The target is a DUF4375 domain-containing protein from Bacteroidota.

Target sequence: MLMLTKYTSEIFDVLRRGQFICSNSPYEDIQRLYKILDDPSTFEDLYEYFYQINYILEQGNEYFYFSRTEKNVDLDRKLDIAFAWIDILVFFKTFDSSFDVGFRFSPSDVVNQLKNNADLKSKLDSFKKIGTDKKNYSERVKKIIEKLEKDNFIALENEISETYKVLSSFNYLKDIVASINIPEEVENEIPE

Starting minibinder sequence: MSEAIEEFNKLFKKLQEARDSGNTSEQLELLSMLFDMIRNSKEVRSYITNDQFKFMIDVLFDL

Predicted structure:
Amino acid sequence: MLMLTKYTSEIFDVLRRGQFICSNSPYEDIQRLYKILDDPSTFEDLYEYFYQINYILEQGNEYFYFSRTEKNVDLDRKLDIAFAWIDILVFFKTFDSSFDVGFRFSPSDVVNQLKNNADLKSKLDSFKKIGTDKKNYSERVKKIIEKLEKDNFIALENEISETYKVLSSFNYLKDIVASINIPEEVENEIPE
Amino acid sequence: MSEAIEEFNKLFKKLQEARDSGNTSEQLELLSMLFDMIRNSKEVRSYITNDQFKFMIDVLFDL
């Protein structure tokens, strides 16, 4: 269909940068692209087009993305990536157990709770990588939020209240972490 | 059985009990400790089953 060529480049521009097209995005242009992709016939046509140029269009639960093509990542590296995210998840679940897709929060609410919540402080202090170069909690929280926003797991919904929304791409994070298989014995075949 | 694996099994059993009782703060504390053990110990990583790891992930996301 002729309209696919215009939206094809728009979708490509978003997805090739490692972003997600989320159903609950606060941005109207992303919502429009999601609805285009959500049509199964359109998705199939776009999948075949992008496949021909070496991009694999994937559909998750309420989001679309380009999957990464390389798979020769060993278990230790997959676990390192997963644990960086697990730190963030444990932190935000400690902040509010309702933290999930569609949850709304502000950085000031997180920082204010840190002042009087020793458990939340302990979780933040246990981070191994992100924000560990910052000395105060406000700067550490800012770094964590910047990472979540840069990786497109949250989006700023209201600039006045500084309210962020957890995007449906959070389901991708769940899927990545849940997909890790820990092989029981890799000590097999020497001469193969 | 090593001390690390015995500690892991003890904490994992406590996580199952905390899950059954619905104690959210205890589940989060046990998850943090268990994930740290997996992160920091190749012995524990070699020992843990996929079912155990996925159970921990399910607990984290279902809280």

Every structure and outcome here comes from computed predictions of the interface, and none has been measured.

## Candidate 1: positions 28 and 39

The double swap p.Leu28Trp/p.Arg39His, in binder helix 2, is predicted to bind worse than the start, which remains the working design. Leu28 lies against target Lys93 and Thr94, and tryptophan exchanges Thr94 for Val90. Arg39 rests on target Phe83 and Lys128 and forms a salt bridge with Asp87, whereas the shorter, mostly neutral histidine keeps only Lys128. Losing that bridge is a plausible cost, though the two swaps cannot be separated.

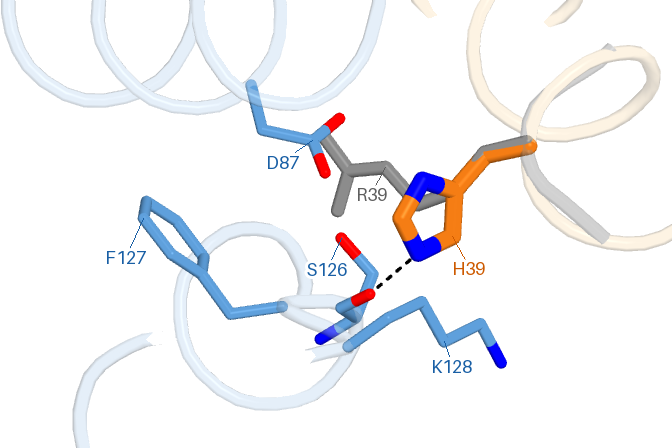
The p.Arg39His swap, with the old binder laid onto the new pose, shows the old side chain in gray, the new in orange, and target Asp87, Ser126, Phe127 and Lys128 in blue. Only one of the repeated predictions is pictured each time, with dashes for its possible hydrogen bonds; the text goes by what most predictions agree on, which may be fewer bonds.

## Candidate 2: positions 42 and 53

With p.Lys42Asn/p.Phe53Val, predicted binding is far weaker, and neither swap is kept. In binder helix 3, Asn42 gives up the lysine's salt bridge to target Asp76, and binder Arg45 loses its own bridge to that residue. In helix 4, Phe53 covers target Ile180 and Ile182, while valine only grazes Val177 and Ile180. Both charge pairing and hydrophobic contact suffer, and either could account for the drop.

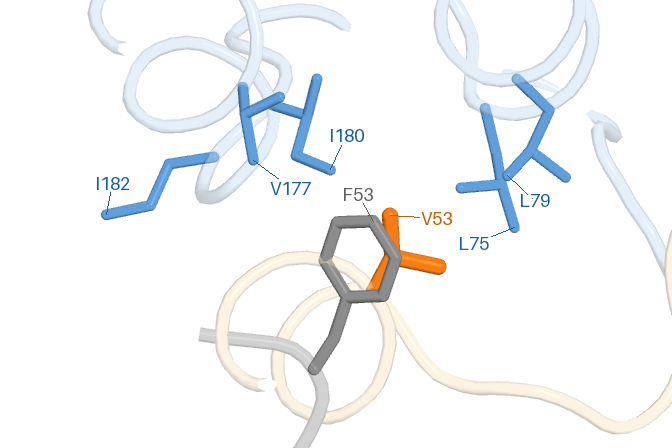
Binder p.Phe53Val is shown with target Leu75, Leu79, Val177, Ile180 and Ile182.

## Candidate 3: position 45

The helix 3 swap p.Arg45Phe ranks higher and becomes the working design. Arginine pairs with target Asp76 and leans on Leu79. Phenylalanine forfeits the salt bridge but touches both Leu79 and Ile182 of the target. Covering these aliphatic side chains with a ring is probably worth more than an ion pair that must compete with water.

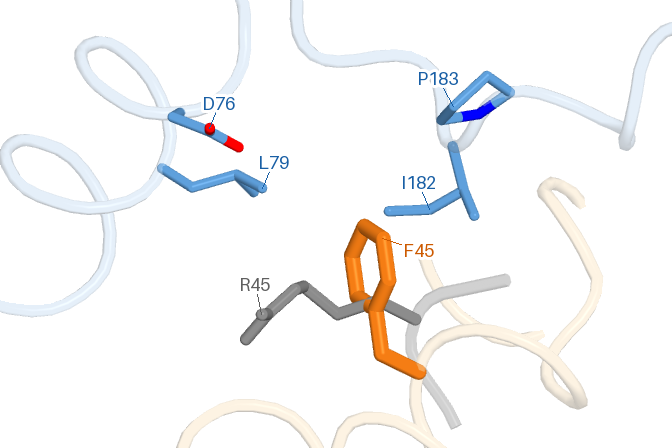
Binder p.Arg45Phe appears beside target Asp76, Leu79, Ile182 and Pro183.

## Candidate 4: position 53

The modelled interface deteriorates sharply with p.Phe53Arg, so the phenylalanine stays. Arginine still meets target Ile180 but loses Ile182, and nearby binder Asn50 no longer touches or hydrogen-bonds to target Asn181. The likely difficulty is a charged group placed beside hydrophobic side chains with no acidic partner.

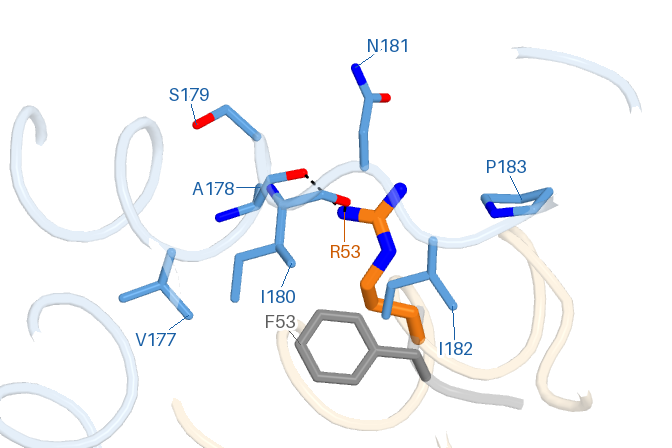
Binder p.Phe53Arg is drawn against the target stretch from Val177 to Pro183.

## Candidate 5: position 35

In helix 2, p.Phe35His is predicted to diminish binding greatly and is set aside. Both rings sit against target Phe83 and Ile86, and histidine even adds a hydrogen bond to Asp87. That bond may not repay the cost of stripping water from a polar ring on a hydrophobic patch. Binder Arg39 also shifts, gaining a hydrogen bond to the backbone of target Ser126 but approaching the like charge of Lys128.

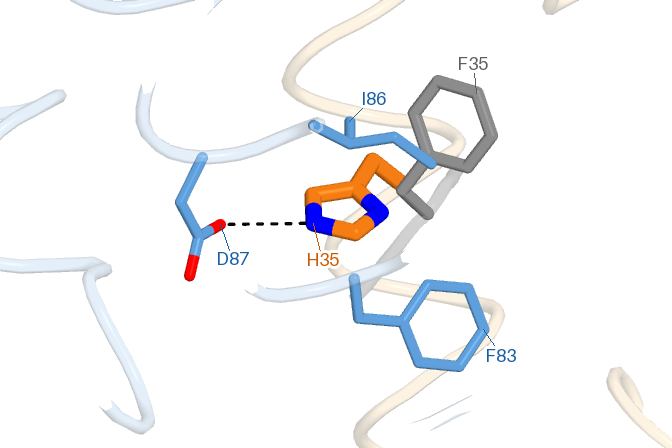
Binder p.Phe35His is shown with target Phe83, Ile86 and Asp87.

## Candidate 6: position 60

The helix 4 swap p.Leu60Trp ranks lower than the working design and is dropped. Leucine contacts target Ile86 and Leu89, and tryptophan extends this to Ala82, Trp85 and Val177. Elsewhere, binder Glu29 pairs with target Lys123 while nearing the acidic Asp119. The contacts do not readily explain the result, although the bulky indole may fit only with some strain.

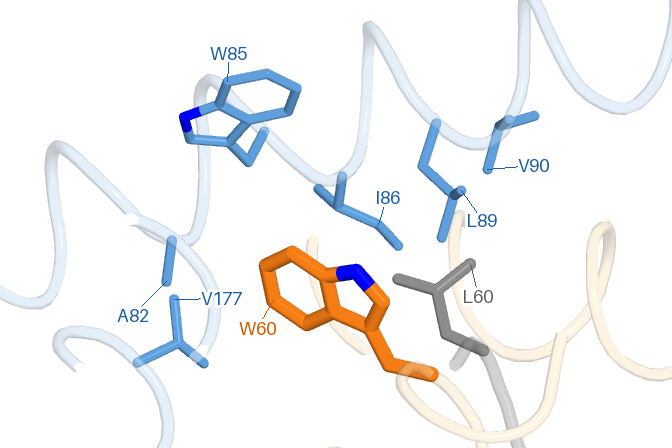
Binder p.Leu60Trp appears among target Ala82, Trp85, Ile86, Leu89, Val90 and Val177.

## Candidate 7: position 28

Predicted binding is essentially unchanged by p.Leu28Ile, and the working design keeps its leucine. Leu28 touches target Val90 and Lys93, whereas its isomer reaches only Lys93. Meanwhile binder Phe61 picks up target Phe170, and binder Leu63 trades a backbone hydrogen bond to target Lys93 for a packing contact. These small changes appear to cancel.

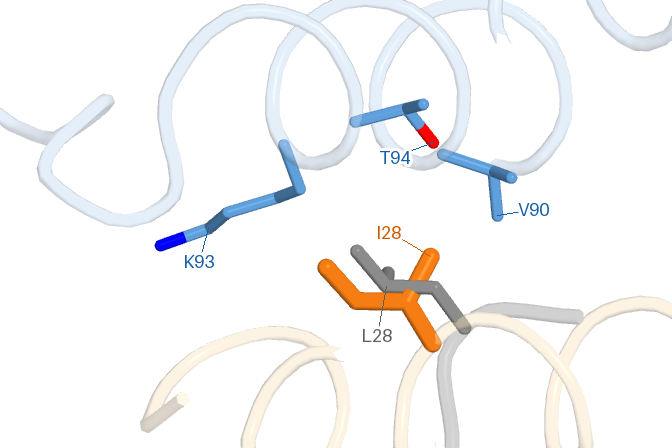
Binder p.Leu28Ile is drawn with target Val90, Lys93 and Thr94.

## Candidate 8: position 28

At the same site, p.Leu28Val is predicted to bind worse and is not carried forward. Where leucine rests on target Val90 and Lys93, valine merely brushes Val90, Thr94 and Lys123. Isoleucine shares valine's beta branching and is tolerated, so the shorter reach is the more likely cause.

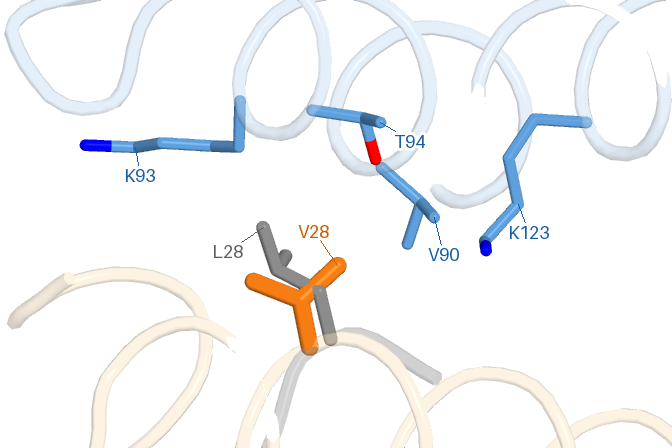
Binder p.Leu28Val is shown near target Val90, Lys93, Thr94 and Lys123.

## Candidate 9: position 38

Further along helix 2, p.Ile38Asn ranks far lower and is discarded. Either residue contacts target Phe83, but asparagine presents a polar amide where isoleucine offers hydrocarbon. Binder Phe35 also loses target Phe83, and binder Phe53 loses target Ile180. This suggests that Ile38 supports a hydrophobic cluster extending beyond its own direct contact.

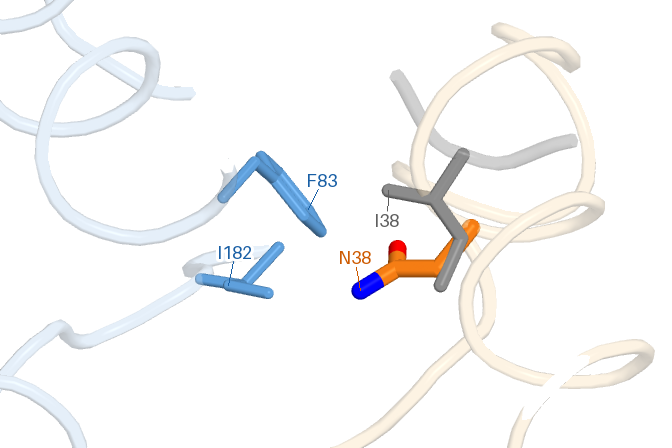
Binder p.Ile38Asn appears with target Phe83 and Ile182.

## Candidate 10: position 45

With p.Phe45His, predicted binding is weaker, so Phe45 remains. Histidine holds on to target Leu79 but lets go of Ile182. Its ring is smaller and more polar, which supports the idea that phenylalanine helps by spanning both hydrophobic residues.

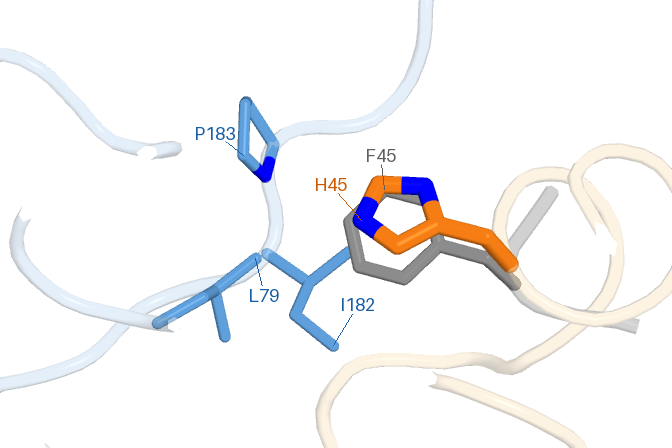
Binder p.Phe45His is drawn beside target Leu79, Ile182 and Pro183.

## Candidate 11: position 53

The modelled interface improves with p.Phe53Thr, which joins Phe45 in the working design. Threonine keeps the contact with target Ile180, gives up Ile182 and hydrogen-bonds to Asn181. Around it, binder Phe35 gains target Ile180 and binder Arg39 bonds to the backbone of target Phe83, while binder Asn50 and Lys54 lose hydrogen bonds.

A compact side chain with a hydroxyl seems to suit this boundary between nonpolar and polar surface, where arginine makes no such bond. Valine is similar in size and lacks the hydroxyl, but it came with another swap and before Phe45 was there to cover target Ile182, so that comparison is loose.

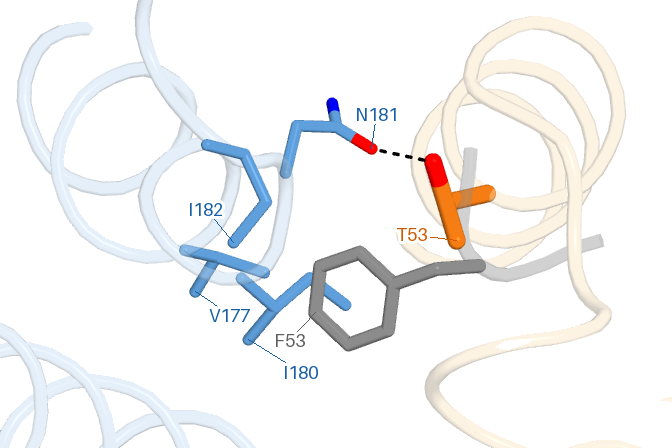
Binder p.Phe53Thr is shown with target Val177, Ile180, Asn181 and Ile182.

## Candidate 12: positions 45 and 57

The pair p.Phe45Lys/p.Ile57Leu is predicted to bind much worse and is rejected. Lys45 finds no stable partner, abandoning the ring's contacts with target Leu79 and Ile182. In helix 4, Ile57 nestles among target Lys174, Val177, Ala178 and Ile180, whereas leucine keeps Val177 and turns toward Ala82 and Ile86. The whole binder shifts on the target. Removing Phe45 probably contributes, but the share due to each swap is unknown.

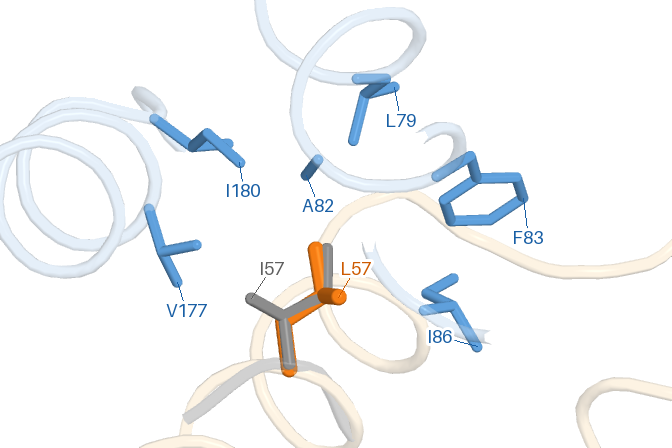
Binder p.Ile57Leu, with the old binder laid onto the new pose, appears among target Leu79, Ala82, Phe83, Ile86, Val177 and Ile180.

## Candidate 13: positions 28 and 63

Together, p.Leu28Ile/p.Leu63Val are predicted to boost binding, and both enter the working design. Binder residue 28 touches target Lys93 before and after. At the binder's C-terminus, valine preserves the leucine's contact with target Lys93 and adds Ser97, in a target loop. Since p.Leu28Ile alone was neutral, Val63 is a tempting explanation, but that test used an earlier design and the valine is never tried alone.

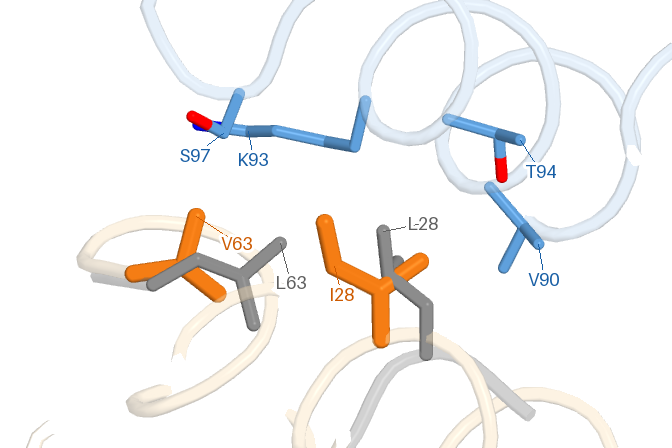
Binder p.Leu28Ile/p.Leu63Val is drawn with target Val90, Lys93, Thr94 and Ser97.

## Candidate 14: positions 35 and 39

The helix 2 pair p.Phe35Ala/p.Arg39Trp ranks far lower, leaving the working design as it is. Phe35 normally lies against target Phe83, Ile86 and Ile180, and Arg39 touches Phe83 while pairing with Asp87. The candidate cannot be placed reliably on the target, so its contacts are unknown. Removing the ring at 35 or the charge at 39 could each be enough.

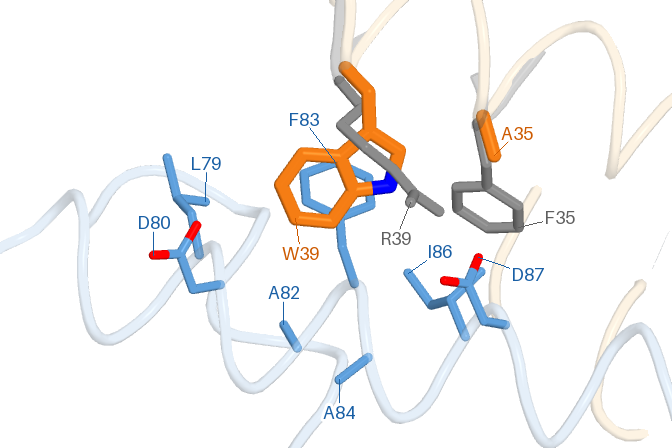
Binder p.Phe35Ala/p.Arg39Trp, laid onto the earlier design's pose, is shown with target residues including Phe83, Ile86 and Asp87.

## Candidate 15: positions 38 and 40

Predicted binding is much weaker with p.Ile38Ala/p.Asn40Asp, and both swaps are dropped. In the working design Ile38 rests on target Phe83, while its helix 2 neighbour Asn40 has no lasting contact with the target. No dependable binding arrangement emerges for the candidate. Trimming Ile38 is the natural suspect, given the result with asparagine there, but the new charge at 40 may also matter.

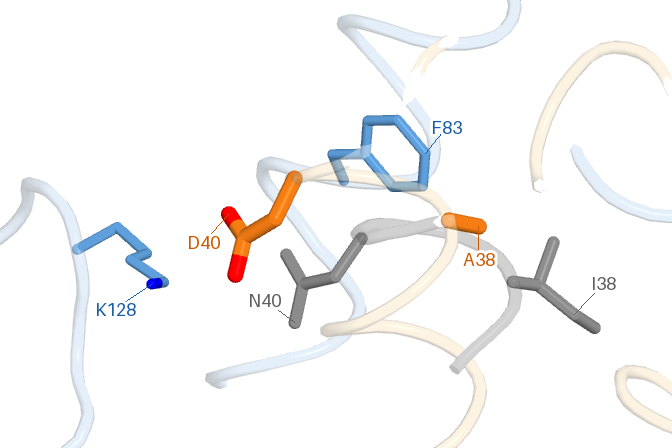
Binder p.Ile38Ala/p.Asn40Asp appears with target Phe83 and Lys128.

## Candidate 16: position 39

On its own, p.Arg39Gln is predicted to diminish binding severely, so the arginine stays. Arg39 lies along target Phe83 and forms the salt bridge to Asp87, and with glutamine the binder's position becomes uncertain. A shorter, neutral side chain cannot make that ion pair, which suggests that the bridge helps anchor helix 2. The candidates carrying histidine or tryptophan here fit that reading.

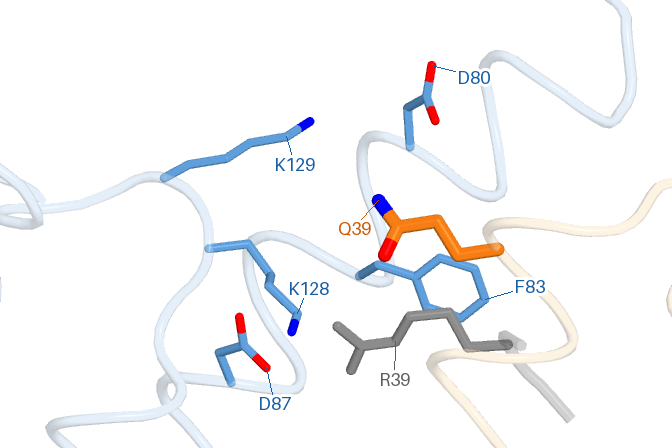
Binder p.Arg39Gln is drawn with target Asp80, Phe83, Asp87, Lys128 and Lys129.

## Candidate 17: position 61

With p.Phe61Leu in helix 4, the modelled interface deteriorates markedly, and the swap is not kept. The phenyl ring fits among target Leu89, Phe170, Leu173 and Lys174, of which leucine reaches only Lys174. That target lysine also loses its contact with binder Ile57 and its salt bridge with binder Asp58. Hydrophobicity alone appears insufficient here without the ring's size and shape.

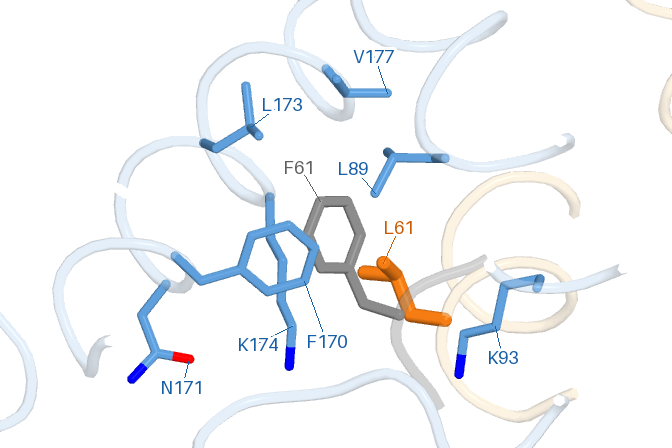
Binder p.Phe61Leu is shown among target residues including Leu89, Phe170, Leu173 and Lys174.

## The final design

The best design is candidate 13, which carries p.Leu28Ile/p.Arg45Phe/p.Phe53Thr/p.Leu63Val relative to the start. It is predicted to bind far better than the starting design, and its interface is modelled with confidence.

Final sequence: MSEAIEEFNKLFKKLQEARDSGNTSEQIELLSMLFDMIRNSKEVFSYITNDQTKFMIDVLFDV

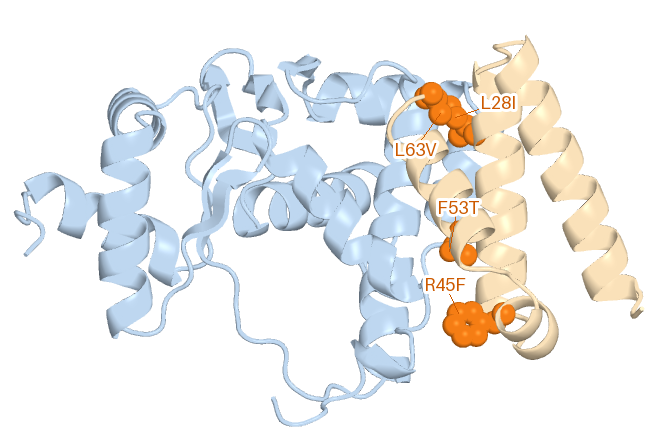
The whole final complex is shown with the target in pale blue, the binder in pale orange and the side chains that differ from the start as orange spheres.

## What this target wants from a binder

The predictions favor a hydrophobic binding face held in place by well-positioned polar groups. On binder helix 2, that means a phenyl ring at 35 and a substantial aliphatic side chain at 38, both against target Phe83, with arginine at 39 to pair with target Asp87. On helix 3, they favor phenylalanine at 45, spanning target Leu79 and Ile182.

On helix 4, they favor threonine at 53, touching target Ile180 and hydrogen-bonding to Asn181, and phenylalanine at 61, reaching target Leu89, Phe170 and Leu173. Leucine is preferred to tryptophan at binder position 60, and Ile57 is reasonable to keep, though it is changed only in a pair. Near target Lys93, binder position 28 accepts leucine or isoleucine, and isoleucine together with Val63 ranks higher.

The swaps to avoid are those that put polar groups at binder positions 35, 38 or 45, remove the charge at 39, introduce arginine at 53, or shrink the side chain at 28 or 61. An added hydrogen bond or a broader footprint does not by itself strengthen predicted binding, as His35 and Trp60 show.